The target is a nitroreductase family deazaflavin-dependent oxidoreductase from Actinomycetota. Its site is a helical stretch rich in aromatic and aliphatic side chains, flanked by loops bearing prolines, glycines and basic residues.

Target sequence: MGTTTAKRPWVPPRWFKRAAWRIHRWIYRVSDGRRGLKRPSAGKSGLLRLRAIGRRSGEERAVILAYFEDGDRYVTLAMNGWDDPAPQWWLNLCAQPDVVVDTVDGPRLVHGRAAEGDERQRLWAALGAHEGWGAGIDRFAALRSRETPVVVLEPRAE

Starting minibinder, 93 residues: GVLYEDKDGKLLTGRDVSDEGYETYERMMDKISKLMQSQDEEKIKVFNKYADRFKKAFKKFEKQKTDEDKTEIFVEIIDLMQEYLDDVEALEQ

All structures and binding effects described here come from computation rather than measurement.

Q: What do G14A and Q37E, both in the binder's first helix, do together?

A: The mutant ranks level with the start and is set aside. Position 14 loses a faint contact with target V30, while position 37 trades packing against target G134 for a hydrogen bond to the G132 backbone. Binder D19 gains a salt bridge to target R34, and binder Y22 and Y25 add packing, without net benefit.

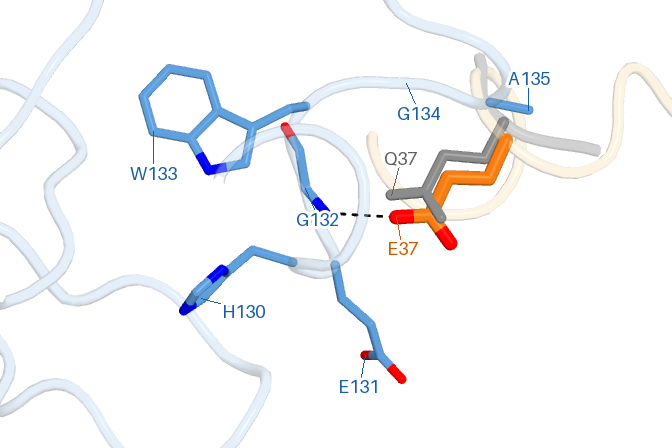
Q37E beside target residues H130 to A135, with the old side chain gray, the new one orange and the target blue. Each close-up shows one of several predicted models, with close polar atoms joined by dashes; the description keeps to bonds found in a majority of the models.

Q: How do F47Y and F54N in the second helix fare?

A: They are predicted to be tolerated, but are not kept. Binder Y47 retains the ring that lies against target W10, P13 and F16. The small, polar N54 only grazes target W15, which also loses binder A51, suggesting that some packing here is dispensable.

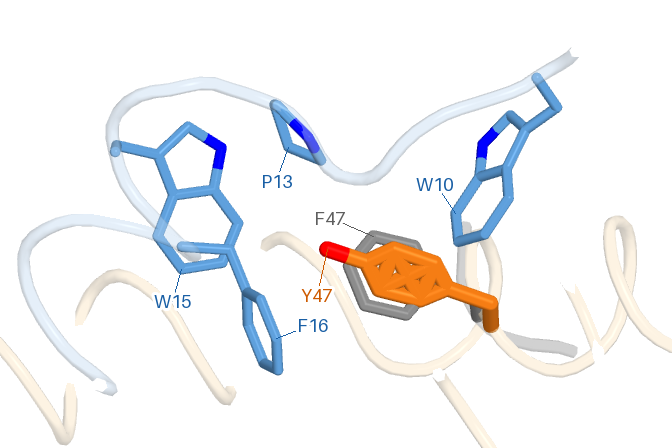
F47Y among target W10, P13, W15 and F16.

Q: What about K55A in the second helix with F74L in the third?

A: The ranking hardly moves, so the start stays. Alanine still reaches target W15. Leucine loses target I23 but holds W26 and I27, so a smaller hydrophobic side chain seems adequate here.

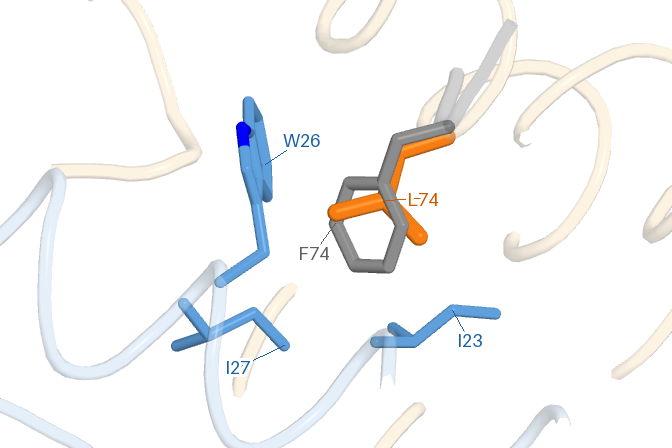
F74L beside target I23, W26 and I27.

Q: Does Y25F in the first helix matter?

A: It is predicted to be tolerated and is not adopted. Removing the hydroxyl costs a hydrogen bond to the target's A20 backbone. The ring keeps target I23 and I27 and adds packing against A20 and H24, which may compensate.

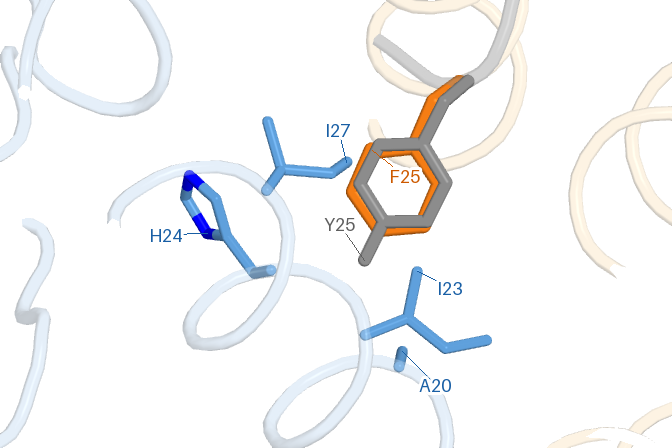
Y25F with target A20, I23, H24 and I27.

Q: What happens when Q37E is paired with Q39G in the following loop?

A: This mutant ranks alongside the start, which is retained. Binder E37 stays against target G134 and adds a backbone hydrogen bond with R139. Glycine gives up the glutamine's packing against target P9 and W10 and its hydrogen bond to the W10 backbone. Gain and loss may cancel, or both may be minor.

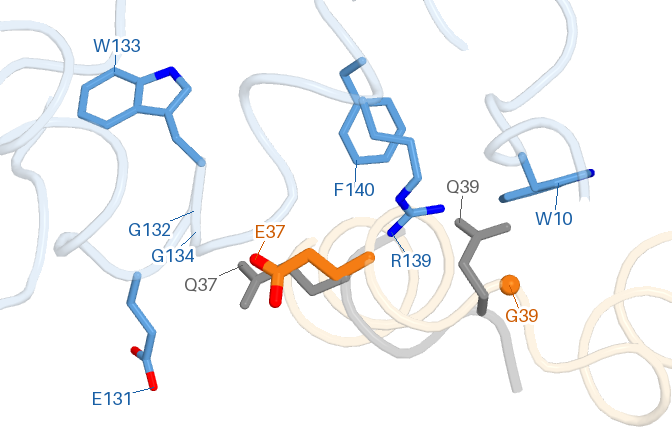
Q37E and Q39G near target W10, G134 and R139.

Q: How does E23R in the first helix combine with K55S?

A: The pair is predicted to be neutral and is dropped. Position 23 loses only a marginal contact with target R35. Serine meets target W15 as lysine did, so a long, charged side chain appears unnecessary at 55.

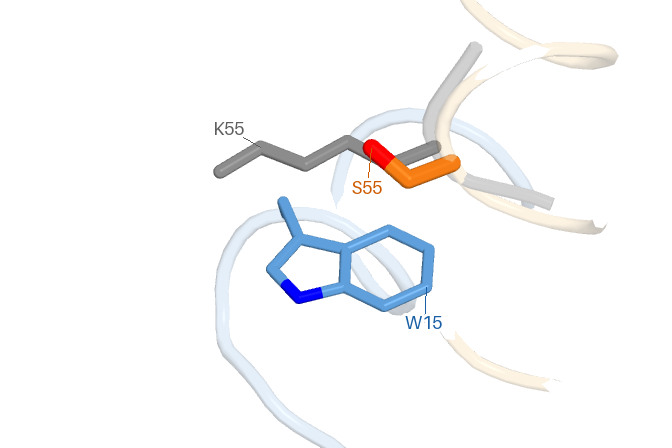
K55S next to target W15.

Q: What follows from M36E in the first helix and D67N in the third?

A: The rank is about unchanged, and neither is kept. Methionine lay among target W10, V11, P12 and F140, whereas the charged glutamate retains only P12. Binder N67 preserves the hydrogen bond to target W26 but loses the salt bridge to R29. The binder shifts, and new contacts from its V17 and Y22 may offset these losses.

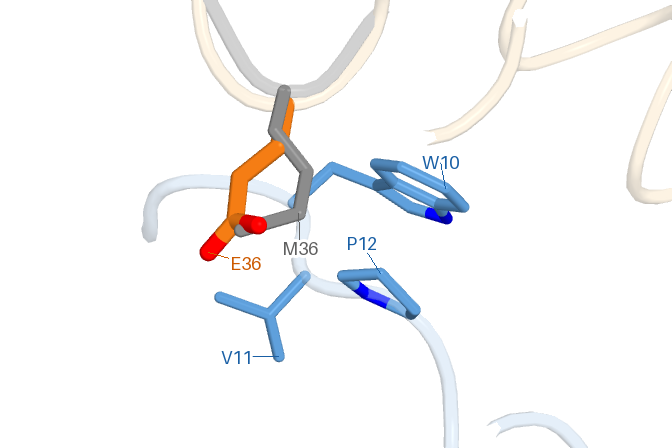
M36E near target W10, V11 and P12, with the old binder laid onto the new pose.

Q: And L35R in the first helix with D67R?

A: The mutant ranks lower, so the start remains. Position 35 loses its hydrophobic contact with target W10. Binder R67 still touches target V30 but forfeits the W26 hydrogen bond and the R29 salt bridge, as expected from a charge reversal. The binder shifts, and its I32 parts from target W10 and P12. Either mutation could be responsible.

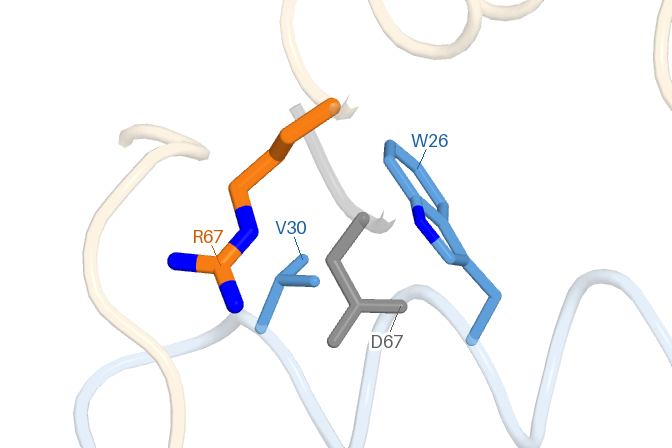
D67R near target W26 and V30, with the old binder laid onto the new pose.

Q: What do I32P in the first helix and F61Y in the second do?

A: Together they are predicted to be damaging and are discarded. Position 32 loses target W10, P12 and F16, and the binder sits differently, although its Y61 meets target I23 and W26 as phenylalanine did. Proline tends to disrupt helices, making it the likelier cause, but this mutant does not isolate it.

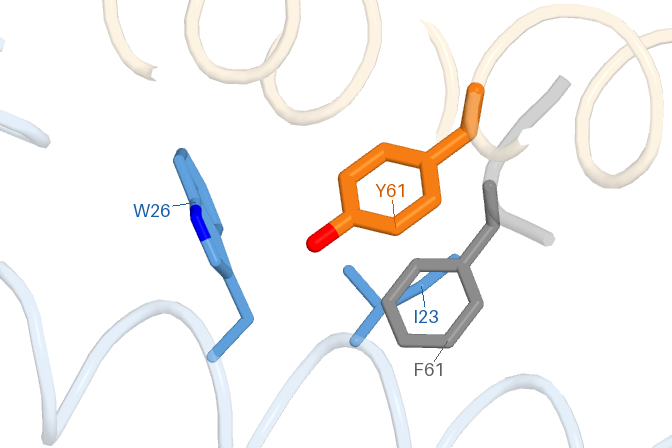
F61Y beside target I23 and W26, with the old binder laid onto the new pose.

Q: How does G14A fare alone?

A: It ranks far higher and becomes the best design so far. Glycine brushed target V30, and alanine has no lasting target contact. Elsewhere, binder D19 gains a salt bridge to target R34, and binder Y22 meets target G36. Alanine may steady the helix. However, the same contacts appeared without benefit when Q37E was also present, so they do not fully explain the gain, which seems to depend on context.

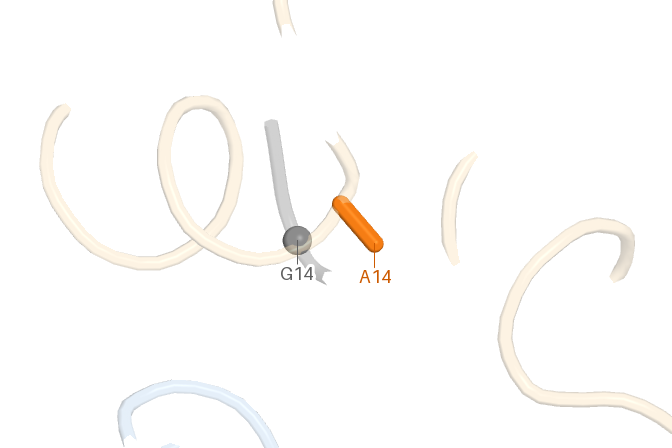
G14A, with no target residue close enough to be drawn.

Q: With A14 in place, what do S18V in the first helix and E72K in the third do?

A: They are predicted to be advantageous, and both carry forward. Serine only skimmed the target, whereas valine rests against target W26, I27 and R35, plausibly suiting this largely hydrophobic patch. Binder Y22 gains a hydrogen bond to the target's G36 backbone. Position 72 has no stable target contact either way, but an indirect contribution remains possible.

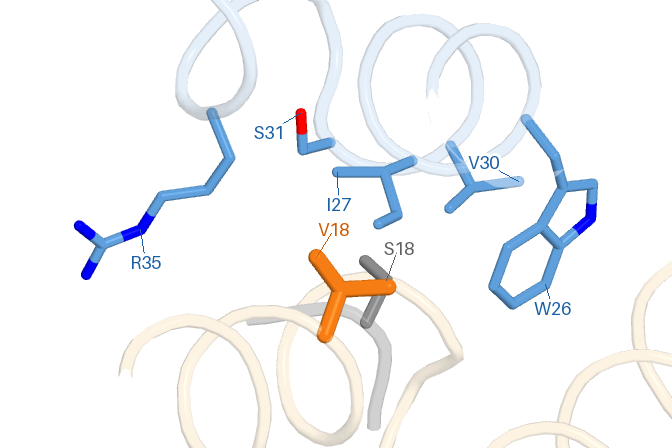
S18V among target W26, I27, V30, S31 and R35.

Q: What is the effect of E26M in the first helix?

A: It ranks level with the best design so far, which stands. A glancing contact with target K38 gives way to similarly faint ones with H24 and L47, perhaps too slight to matter.

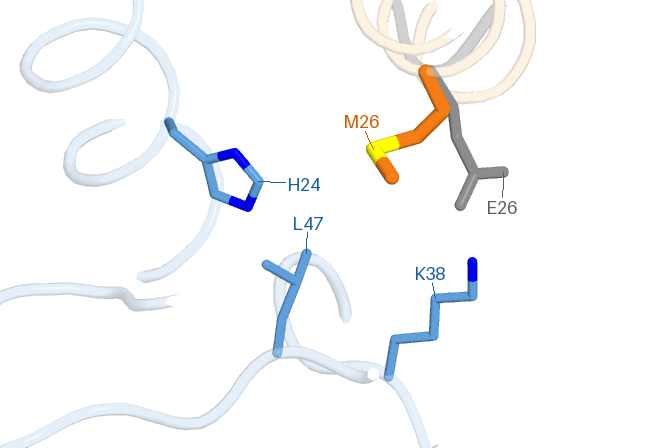
E26M near target H24, K38 and L47.

Q: What about K55W?

A: Tryptophan is predicted to be tolerated but is not retained. It contacts target W15, just as lysine, alanine and serine do, suggesting that this position is indifferent to size.

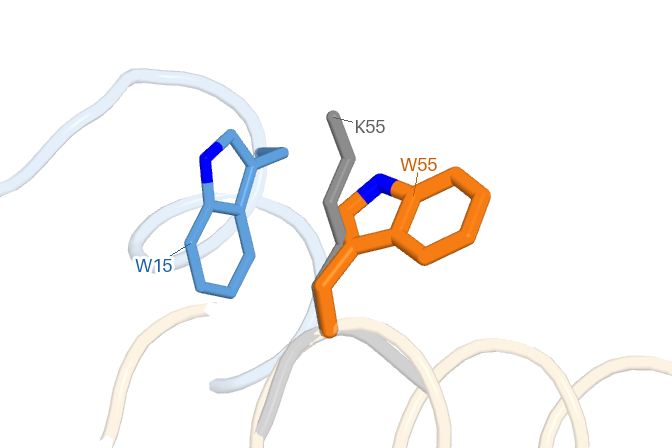
K55W beside target W15.

Q: How does F54Y compare?

A: It makes no real difference to the ranking and is left out. Both rings lie against target W15, and the added hydroxyl finds no evident partner on the target.

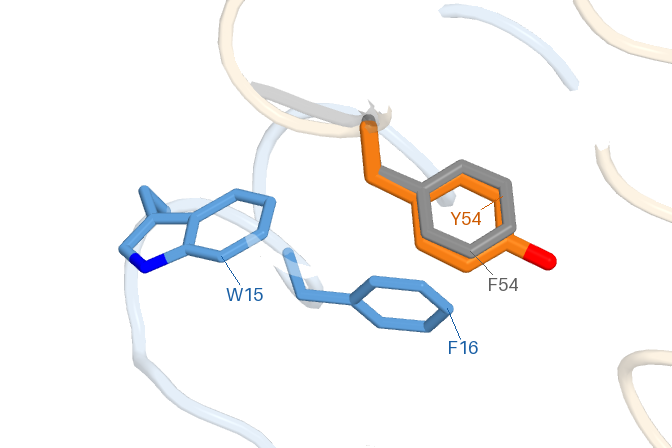
F54Y near target W15 and F16.

Q: What happens when E26M comes with I78K in the third helix?

A: This mutant ranks higher and becomes the best design so far. Where glutamate grazed target K38, methionine now settles against L47, a hydrophobic match. Binder Y25 gains packing with target A20, while binder V18 leaves target W26 and I27. Position 78 has no persistent target contact before or after. Since E26M alone was neutral, I78K appears to contribute, by itself or in combination.

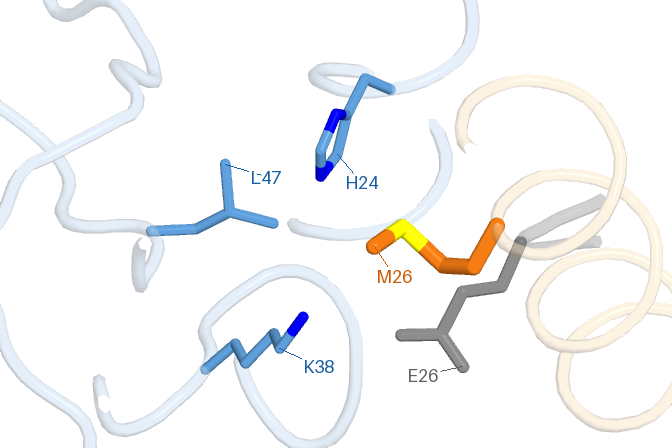
E26M with target H24, K38 and L47.

Q: Does D8N, in a binder loop, change anything?

A: It is predicted to be neutral and is not kept. Neither side chain engages the target consistently, which probably explains why removing the charge matters little.

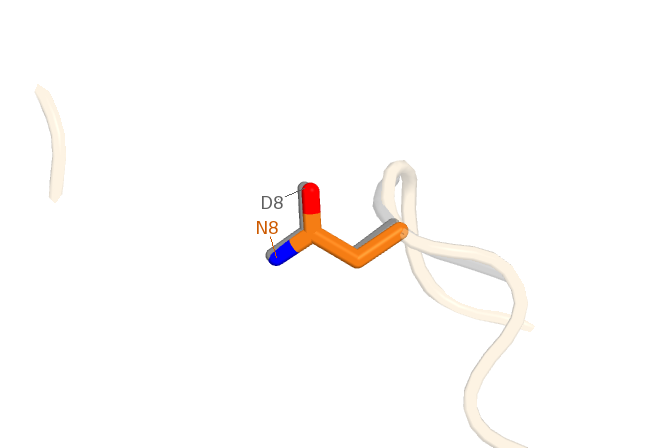
D8N, with no target residue near enough to be drawn.

Q: How do D19A in the first helix and F58Y in the second fare?

A: The mutant ranks about the same as the best design so far and does not replace it. Alanine loses the salt bridges to target R34 and R35, though it still touches R35. The ring at 58 keeps target A19 and I23 but exchanges W15 and F16 for R22. The contacts do not explain why these losses cost so little.

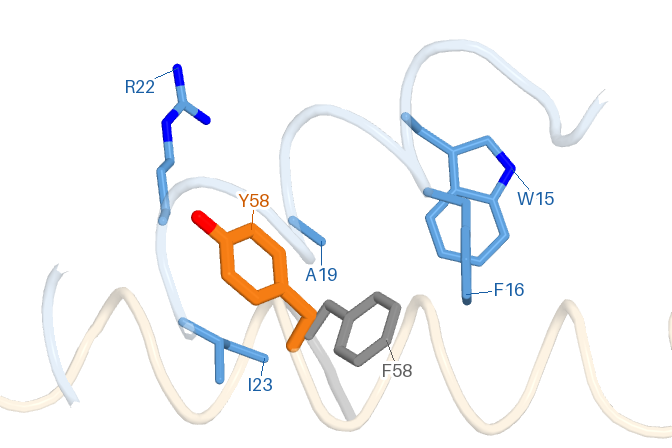
F58Y among target W15, F16, A19, R22 and I23.

Q: What does D67W do?

A: It is predicted to be tolerated and is not adopted. Tryptophan keeps target V30 but loses the W26 hydrogen bond and R29 salt bridge. Those bonds thus look dispensable here, hinting that the L35R and D67R mutant suffered from its added positive charge or the loss of leucine.

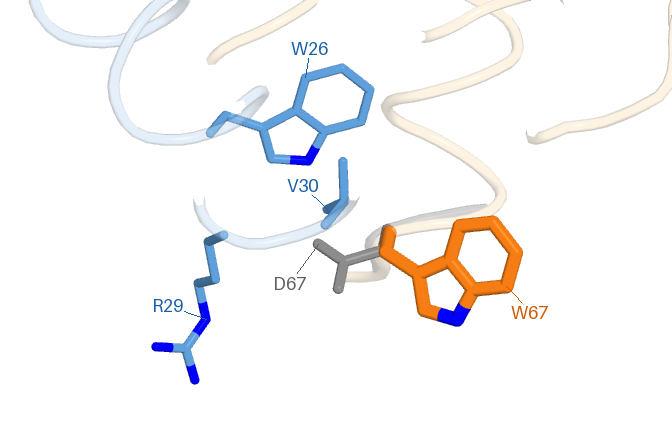
D67W beside target W26, R29 and V30.

The best design overall carries G14A, S18V, E26M, E72K and I78K, and ranks far higher than the start.

Final sequence: GVLYEDKDGKLLTARDVVDEGYETYMRMMDKISKLMQSQDEEKIKVFNKYADRFKKAFKKFEKQKTDEDKTKIFVEIKDLMQEYLDDVEALEQ

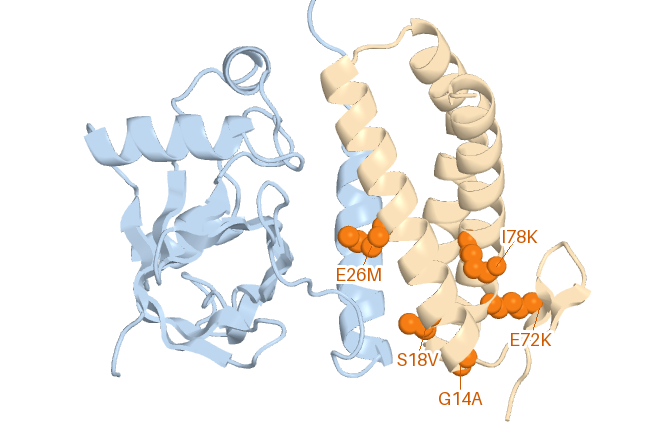
The final complex, with the target pale blue, the binder pale orange and the side chains that differ from the start as orange spheres.

The predictions favor a broad hydrophobic face on the binder. Its I32, L35, M36, I44 and F47 gather around target W10 and its neighbors, while its Y22, Y25, F58, F61 and F74 lay aromatic rings along the target helix from W15 to I27. The higher-ranking designs add helix-friendly alanine at 14, then valine at 18 (finally against target V30) and methionine at 26 (against target L47). The latter two arrive with lysines at 72 and 78, so the credit cannot be divided.

Acidic residues at binder positions 19 and 67 complement the target's arginines but appear replaceable, and positions 54 and 55 accept varied side chains. The predictions argue against proline at 32 and arginines at 35 and 67 together, although each warning rests on a double mutant. They favor keeping the first helix intact, with nonpolar side chains facing target W10, P12 and F16.